# Mutating an antibody Fv against prefoldin subunit beta

The target was prefoldin subunit beta from Methanoculleus marisnigri.

Target sequence (residues cited without a prefix): MENIPPKVQNQLAMLQQMQQQLQTVVSQKGQYELTIREARRAVEDLADVPEDAAVFMNVGSVMMQKSKEQVLASLNERIETLELRVKSLEKQEKALQGRFEQLSSQIRGALEGKQQPPGPA

Starting Fv (heavy chain H: and light chain L:, each numbered sequentially): VH: EVQLVESGGGLVQPGRSLRLSCTASGFYFRLYGGSWVRQAPGKGLEWVAEINLLSPKGHTEYAESVKGRFTISRDDSKSIVYLQMNSLRTEDTALYYCTRVNFTFLPSENIIVWAMDVWGKGTTVTVSS VL: DIQMTQSPSSVSASVGDRVTITCRASQSIGKHLNWYQQKPGKAPKLLIYAASNLQSGVPSRFSGSGSGTDFTLTISSLQPEDFASYFCQQYYSDTWTFGGGTKVEME

This is the structural model for those sequences.
Amino acid sequence: MENIPPKVQNQLAMLQQMQQQLQTVVSQKGQYELTIREARRAVEDLADVPEDAAVFMNVGSVMMQKSKEQVLASLNERIETLELRVKSLEKQEKALQGRFEQLSSQIRGALEGKQQPPGPA
Amino acid sequence: EVQLVESGGGLVQPGRSLRLSCTASGFYFRLYGGSWVRQAPGKGLEWVAEINLLSPKGHTEYAESVKGRFTISRDDSKSIVYLQMNSLRTEDTALYYCTRVNFTFLPSENIIVWAMDVWGKGTTVTVSS
Amino acid sequence: DIQMTQSPSSVSASVGDRVTITCRASQSIGKHLNWYQQKPGKAPKLLIYAASNLQSGVPSRFSGSGSGTDFTLTISSLQPEDFASYFCQQYYSDTWTFGGGTKVEME
Repeated sequence: MENIPPKVQNQLAMLQQMQQQLQTVVSQKGQYELTIREARRAVEDLADVPEDAAVFMNVGSVMMQKSKEQVLASLNERIETLELRVKSLEKQEKALQGRFEQLSSQIRGALEGKQQPPGPA
Repeated sequence: EVQLVESGGGLVQPGRSLRLSCTASGFYFRLYGGSWVRQAPGKGLEWVAEINLLSPKGHTEYAESVKGRFTISRDDSKSIVYLQMNSLRTEDTALYYCTRVNFTFLPSENIIVWAMDVWGKGTTVTVSS
Repeated sequence: DIQMTQSPSSVSASVGDRVTITCRASQSIGKHLNWYQQKPGKAPKLLIYAASNLQSGVPSRFSGSGSGTDFTLTISSLQPEDFASYFCQQYYSDTWTFGGGTKVEME
């Protein structure tokens, strides 16, 4: 609409910034959730590995031999850390979503109450 | 990876009902609106209904040809858009597309954009005696 | 409802041709106009939003212009993949409407 008031223009710009923030938070959460799922699958697959078998784990760019016990401890610690990060991101997502919905409602109310037809072409 | 998949189409008699479903994946569903667009065989595109990108309550719009008979809704927890079609008529026969509606503000042009930037493959509804 | 009138309803053209499609609104809609492309057997695809802005991934040979009631989609040098139907769509009002479409076909 060509006659959007300046106050509403600022609110629309803020709304778009919140969209980007939400996309970022959700993307980060999705990456952590994928990593958790992969780590849990590794924990499950290790159940069939003998206690004395050689197990190899990537540590940065290095592949290192570790015991089954060491690998399980490392995987479980990683899962626990990432689950806390996911929980933190879920709180951020919920807060941003609530603000986004509130601002959207305010913008819609302002536009519906102030709507004007377009000018002659 | 962004995807919309429609289902629930079929052959029905006039006066019956169908519910179409549109399952969304690969994007944050709550940031977008949804709509349905239909295309009768050999014909152009006809917009059917739209649901607000943020809220299932209170911001739906309908084409006059379907108003009172069709209801659009969404389930944000499942990322699904629905179209409940009641009192179907032969003229409702079409391929029904689900669309994602993107909300964008263009400050330089001072306009709000509503664009159907992702489309499903459609589901066919045939209403015939 | 706002009526959208497209012309021509079809055009025969060759690869390399400049193709111009027009869309007229029954009342002023500002720049609240989108263009869509639909290839045979496929879902439509957004080409242009807000009359003149290219959607991401759309080749620069497509351009849109116009404001108010009269709008134009131009393909500067037609490619084989551009043979399709093209639709304008207004979203100025709460009830959205499409133009009748323009089929661009091989001469």

Every structure, and every gain, loss or lack of change, was estimated by computation rather than measured.

## The heavy-chain loops along the target helices

The first variant changed H:tyrosine 32 to histidine in CDR-H1 and was predicted to diminish binding relative to the starting Fv, which remained the template, meaning the best design so far. The tyrosine had only grazed target Gln23, and the histidine found no steady partner. Neighbouring H:Leu31 also lost Gln23, so the larger ring may have helped position the loop.

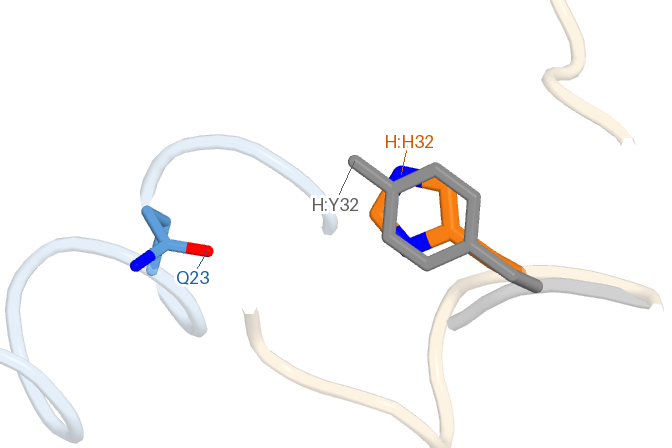
H:tyrosine 32 to histidine beside Gln23, with the old side chain in gray, the new one in orange and the target in blue. Here and below, any dashes link polar atoms that lie close in one sampled model; the text counts only contacts that most of the models share.

Combining H:arginine 30 to leucine with H:tyrosine 32 to leucine was inferior by the score. H:Leu30 still lay against Gln97 and H:Leu32 brushed Gln19, but the pose shifted, with H:Phe27 replacing H:Tyr28 against Leu22, Val26 and Glu93. The cost could not be assigned to either mutation alone.

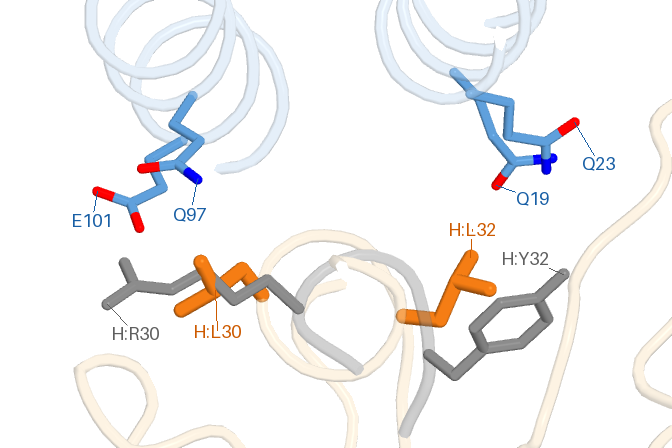
H:arginine 30 to leucine and H:tyrosine 32 to leucine, with Gln19, Gln23, Gln97 and Glu101.

In CDR-H2, H:leucine 54 to isoleucine left predicted binding about the same. The side chain traded Ser104 for Phe100 and Glu101, and its backbone hydrogen-bonded to Arg108. Meanwhile H:Leu53 lost Phe100, suggesting that contact had merely been redistributed. Neutral variants like this were not carried forward.

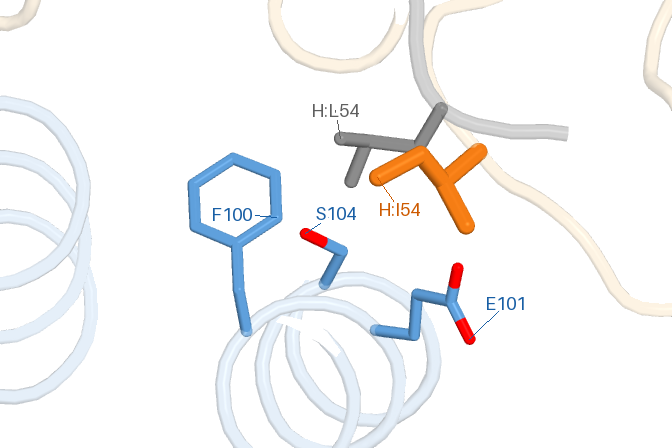
H:leucine 54 to isoleucine, with Phe100, Glu101 and Ser104.

H:histidine 59 to alanine, together with H:isoleucine 111 to methionine, was level with the template by the score. Alanine gave up the histidine's hydrogen bond and packing with Arg108, although H:Ser55 came to rest against that arginine, perhaps compensating. In CDR-H3, H:Met111 only skimmed Ile4, staying as peripheral as the isoleucine had been.

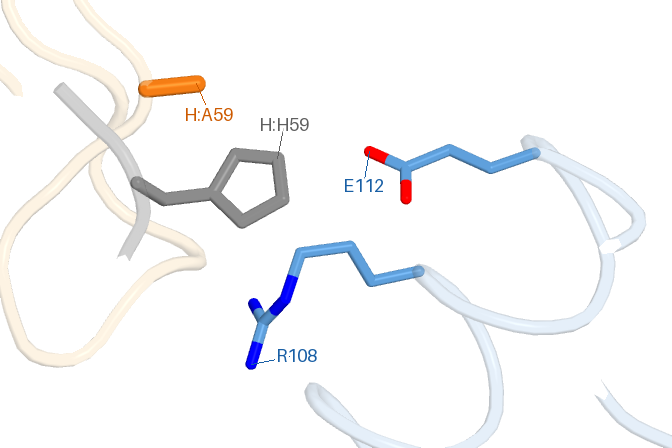
H:histidine 59 to alanine, with Arg108 and Glu112.

A variant carrying H:phenylalanine 103 to alanine and H:isoleucine 112 to methionine was predicted to destabilize the complex. Alanine could not reach Leu12 and Leu15, which the ring had covered. H:Met112 kept Leu12 but exchanged Ile4 for Met1, adding a hydrogen bond between backbones. Uncovering the hydrophobic leucines was a plausible cause, though neither mutation was tested alone.

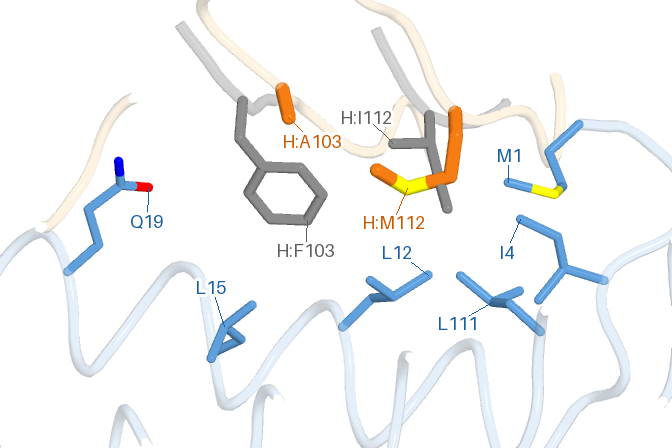
H:isoleucine 112 to methionine and H:phenylalanine 103 to alanine, with Met1, Ile4, Leu12 and Leu15.

Changing H:asparagine 110 to leucine made little difference to the score. Leucine stayed against Gln9 and also met Glu2, but lacked the amide that had hydrogen-bonded to Gln9. Elsewhere, H:Glu61 gained a salt bridge with Arg108 while CDR-H1 loosened around Leu22, changes that may have offset one another.

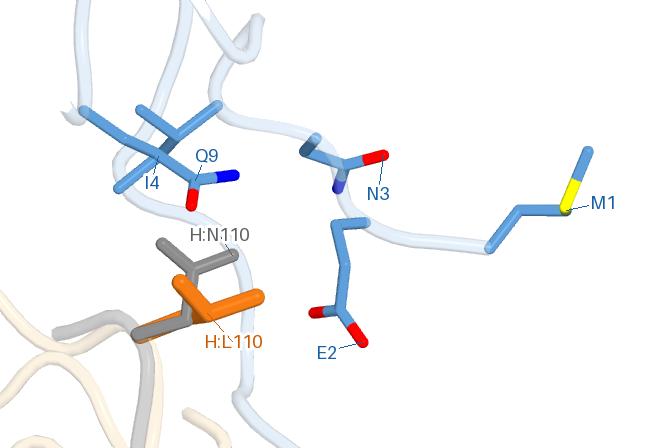
H:asparagine 110 to leucine, with Glu2, Ile4 and Gln9.

Predicted binding was essentially unchanged by H:phenylalanine 105 to tyrosine plus L:histidine 32 to tyrosine. H:Tyr105 preserved the packing against Gln9 and Leu12 and the backbone hydrogen bond to Gln16, so either ring appeared to fit. L:Tyr32 still touched Met1, though without the histidine's hydrogen bond to its backbone.

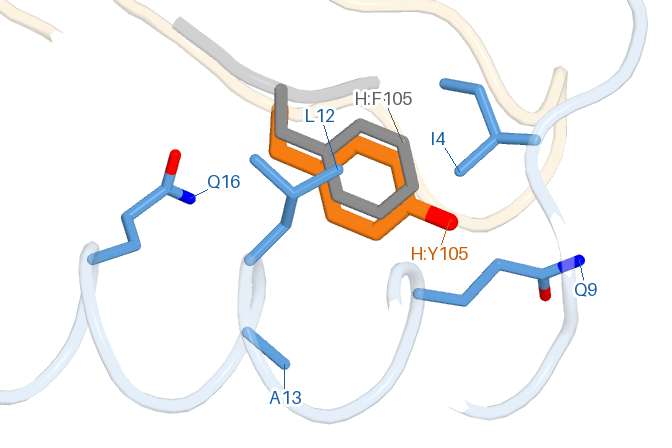
H:phenylalanine 105 to tyrosine, with Gln9, Leu12 and Gln16.

The pairing of H:arginine 30 to lysine and H:leucine 31 to tyrosine was predicted to boost binding, and it became the template. Lysine kept the contact with Gln97 and added a salt bridge to Glu101. Where the leucine had touched Gln19, Leu22, Gln23 and Phe100, the tyrosine lay against Leu22, Gln97 and Phe100, with a backbone hydrogen bond to Gln19.

An aromatic ring with a polar tip plausibly suited this mix of hydrophobic and amide side chains, but the credit belonged to the pair. The surrounding loop adjusted too: H:Tyr32 settled against Gln19 and the H:Gly26 backbone bonded to Gln23, while H:Tyr28 let go of Leu22, Glu93 and Gln97.

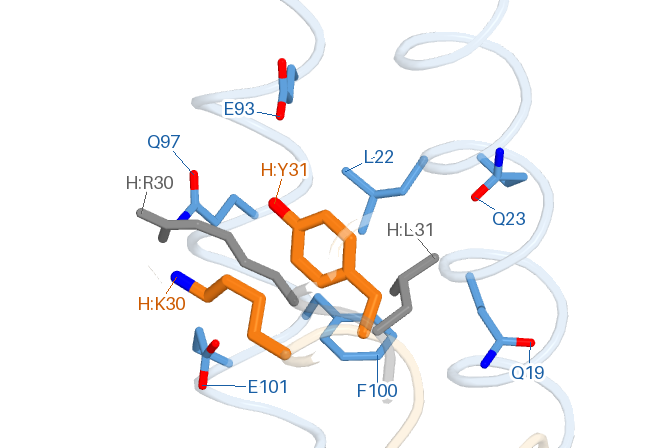
H:leucine 31 to tyrosine and H:arginine 30 to lysine, with Gln19, Leu22, Gln97, Phe100 and Glu101.

## The target's N-terminus, Arg108 and Gln19

On this template, H:asparagine 110 to serine with H:valine 113 to alanine was neutral by the score. The serine reproduced the asparagine's hydrogen bonds to Gln9 and the Ile4 backbone, without its packing. A smaller polar group thus seemed sufficient. Neither H:Val113 nor its replacement made steady contact with the target.

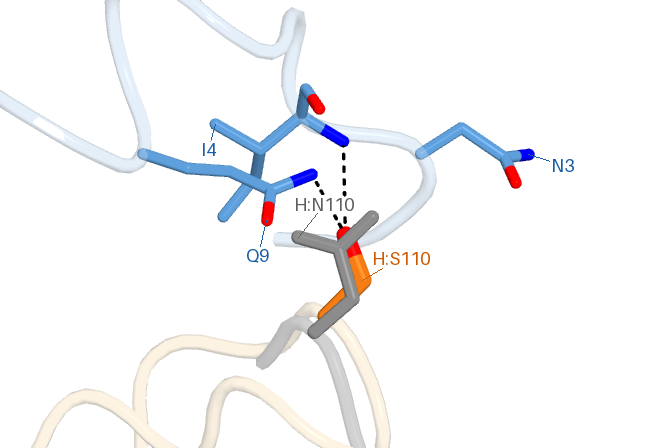
H:asparagine 110 to serine, with Asn3, Ile4 and Gln9.

The variant with H:leucine 53 to tyrosine and H:histidine 59 to glutamate was slightly inferior by the score. H:Tyr53 retained the backbone hydrogen bond to Arg108 but lost the leucine's contact with Phe100, possibly because the ring fitted less well. H:Glu59 formed no salt bridge with Arg108 and, like the histidine in this template, had no steady target partner.

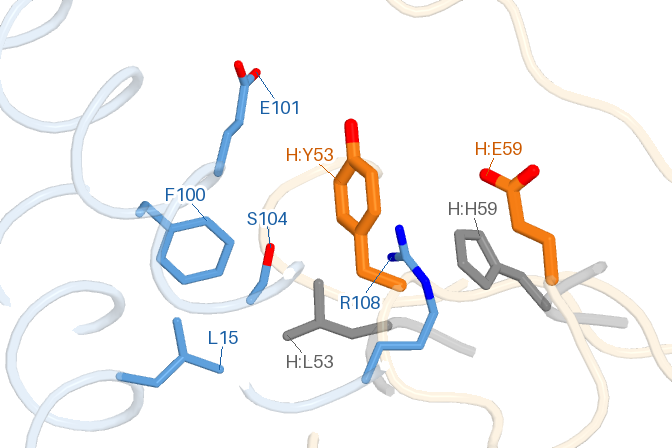
H:leucine 53 to tyrosine and H:histidine 59 to glutamate, with Phe100, Ser104 and Arg108.

Introducing H:histidine 59 to aspartate alongside H:isoleucine 111 to tryptophan left the complex's predicted stability much as it was. The aspartate made only glancing contact with Arg108, despite their opposite charges. The tryptophan leaned on Glu2 just as isoleucine had, so its extra surface found no new partner.

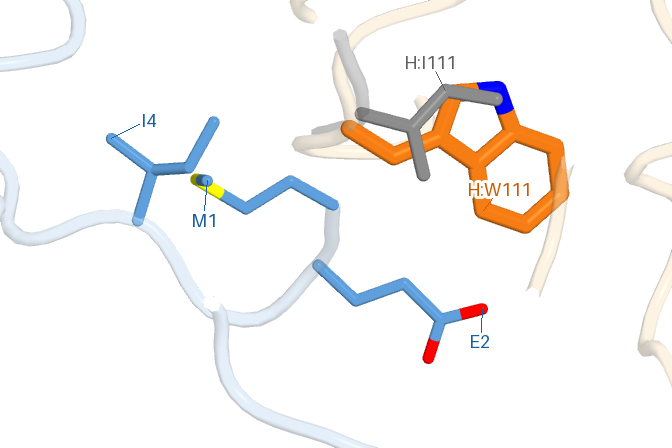
H:isoleucine 111 to tryptophan, with Met1, Glu2 and Ile4.

Together, H:tyrosine 32 to aspartate and H:threonine 104 to isoleucine were predicted to diminish binding. Aspartate hydrogen-bonded to Gln19 but gave up the tyrosine's packing there and its hydrogen bond to Gln23. H:Ile104, like the threonine, hardly reached Gln16. Given the earlier histidine and leucine variants, losing H:Tyr32 was the likelier cause.

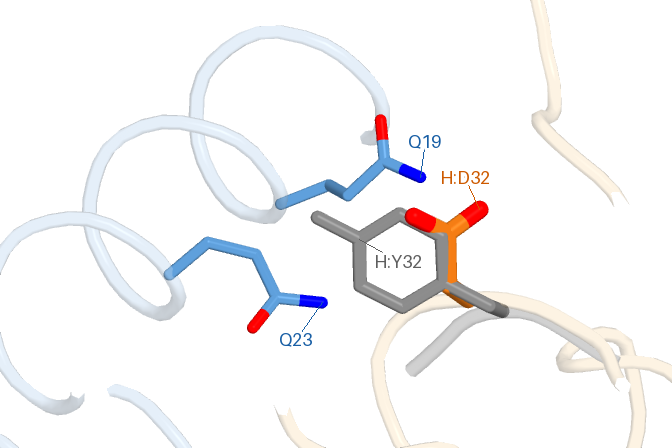
H:tyrosine 32 to aspartate, with Gln19 and Gln23.

No clear change in binding was predicted for H:asparagine 110 to glutamine with H:isoleucine 111 to phenylalanine. The longer amide moved its hydrogen bonds from Ile4 and Gln9 to the backbones of Met1 and Glu2. H:Phe111 met Gly119 instead of Glu2, and H:Ile112 exchanged Met1 for Gln116. The target's chain ends seemed to allow several comparable arrangements.

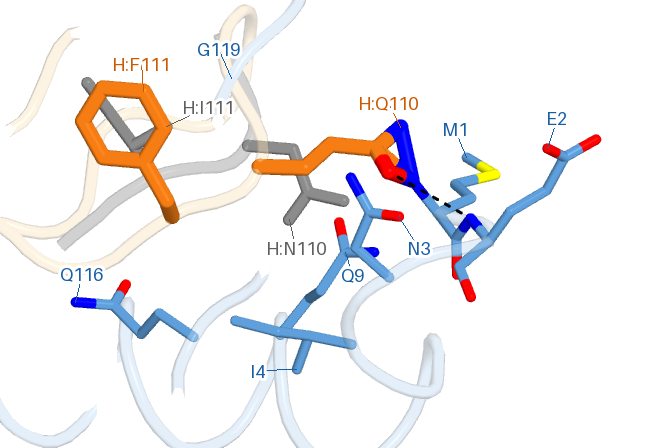
H:asparagine 110 to glutamine and H:isoleucine 111 to phenylalanine, with Met1, Glu2, Gln9 and Gly119.

## From Gly30 and Glu93 across to CDR-H3

Mutating H:glycine 26 to leucine and H:lysine 30 to arginine was predicted to stabilize the complex, and both mutations entered the template. Leucine kept the backbone hydrogen bond to Gln23 and reached Gly30, where the lack of a side chain presumably left room on the helix. The restored H:Arg30 touched Gln97 but, in this model, lacked the lysine's salt bridge to Glu101. H:Tyr32 also drew against Gln23. The new leucine contact was a reasonable explanation, although it was not isolated.

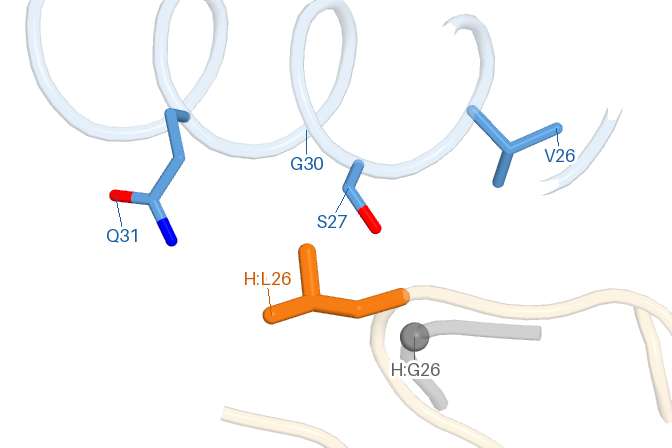
H:glycine 26 to leucine, with Val26, Ser27, Gly30 and Gln31.

Tried alone, H:isoleucine 111 to methionine roughly matched the new template by the score. Isoleucine had lightly brushed Met1, Glu2 and Ile4, and methionine brushed only Met1. With so little contact either way, the choice of side chain appeared unimportant.

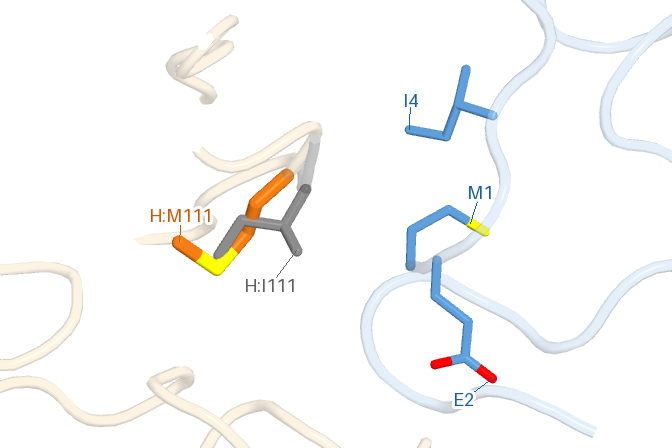
H:isoleucine 111 to methionine, with Met1, Glu2 and Ile4.

H:tyrosine 28 to arginine was superior by the score and was carried forward. In the template, the tyrosine rested only on Val26. Arginine kept that contact and extended to Glu93, packing against it and forming a salt bridge, while H:Tyr31 also gained packing with Glu93. A long aliphatic stem with a charged tip suited a valine beside a glutamate, and apparently outweighed any repulsion from nearby Lys29.

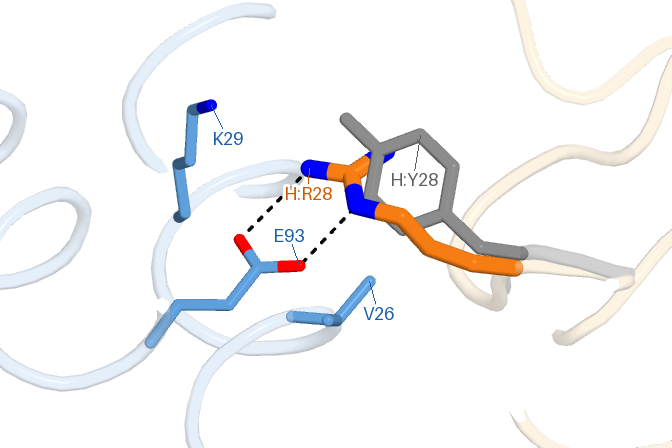
H:tyrosine 28 to arginine, with Val26, Lys29 and Glu93.

A variant joining H:leucine 53 to tryptophan with H:threonine 104 to serine was predicted to destabilize the complex. Tryptophan kept Phe100 and added Leu15 and Ser104, but the backbone hydrogen bond to Arg108 disappeared, as did the bonds from H:Arg30 and H:Tyr31 to Gln97. H:Ser104 remained marginal at Gln16. As with the earlier H:Tyr53 variant, a bulky ring may have disturbed the fit that leucine allowed.

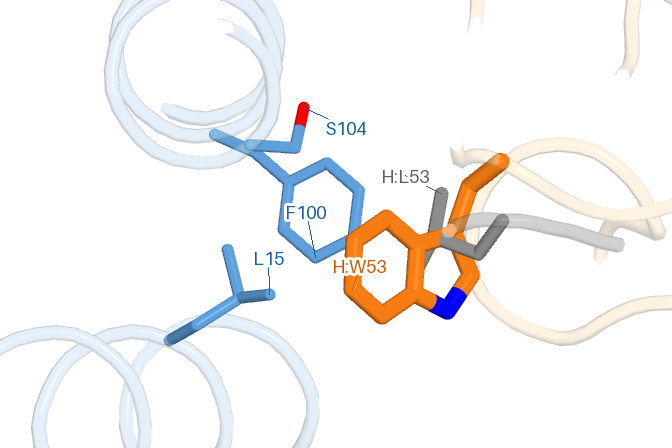
H:leucine 53 to tryptophan, with Leu15, Phe100 and Ser104.

The mutation H:asparagine 102 to leucine had no appreciable effect on predicted binding. The hydrogen bond to Gln19 gave way to a faint contact. Within the same loop, H:Phe103 gained Leu12 and H:Thr104 hydrogen-bonded to Gln16, which may have made up the difference.

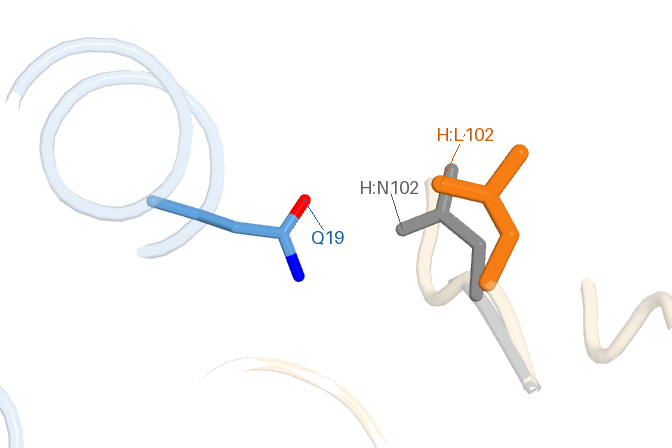
H:asparagine 102 to leucine, with Gln19.

## The interface as a whole

The best design was the template that gained H:Arg28, and it was far superior to the starting Fv by the score, with a confidently predicted interface. Its net mutations all lay in CDR-H1: H:glycine 26 to leucine, H:tyrosine 28 to arginine and H:leucine 31 to tyrosine. H:Arg30 had returned to its starting identity.

Final Fv: VH: EVQLVESGGGLVQPGRSLRLSCTASLFRFRYYGGSWVRQAPGKGLEWVAEINLLSPKGHTEYAESVKGRFTISRDDSKSIVYLQMNSLRTEDTALYYCTRVNFTFLPSENIIVWAMDVWGKGTTVTVSS VL: DIQMTQSPSSVSASVGDRVTITCRASQSIGKHLNWYQQKPGKAPKLLIYAASNLQSGVPSRFSGSGSGTDFTLTISSLQPEDFASYFCQQYYSDTWTFGGGTKVEME

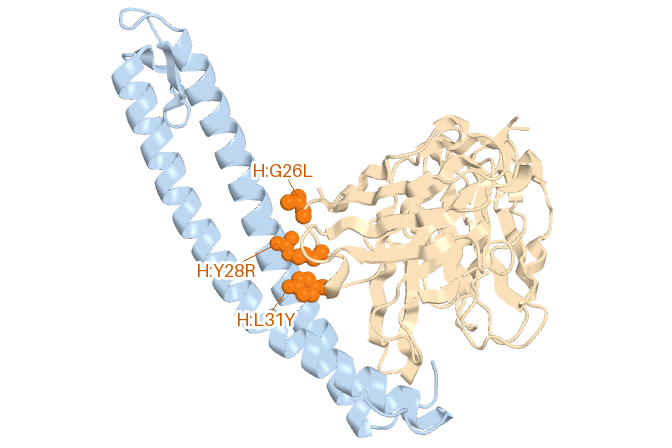
The final complex, with the target in pale blue, the binder in pale orange and the side chains that differ from the start as orange spheres.

Against this target, the predictions favored a CDR-H1 that combined packing with polar bonds across the helices. That meant a hydrophobic H:Leu26 over Gly30, a long, positive H:Arg28 spanning Val26 and Glu93, and an aromatic H:Tyr31 against Leu22 and Phe100, hydrogen-bonded to Glu93 and Gln97. A basic side chain suited the site beside Gln97 and Glu101, where H:Arg30 formed a salt bridge in the final model. H:Tyr32 was best retained against Gln19 and Gln23, since every variant replacing it was inferior by the score.

Elsewhere, the predictions favored aliphatic side chains of moderate size, H:Leu53 and H:Leu54, near Phe100, Ser104 and Ile107. They also favored keeping the hydrophobic cover that H:Phe103, H:Phe105 and H:Ile112 gave to Ile4, Leu12 and Leu15. On the evidence of paired mutations, they argued against large rings in place of H:Leu53 and against trimming H:Phe103. Replacing H:His59, H:Asn110 or H:Ile111 brought no predicted gain, even when new contacts appeared.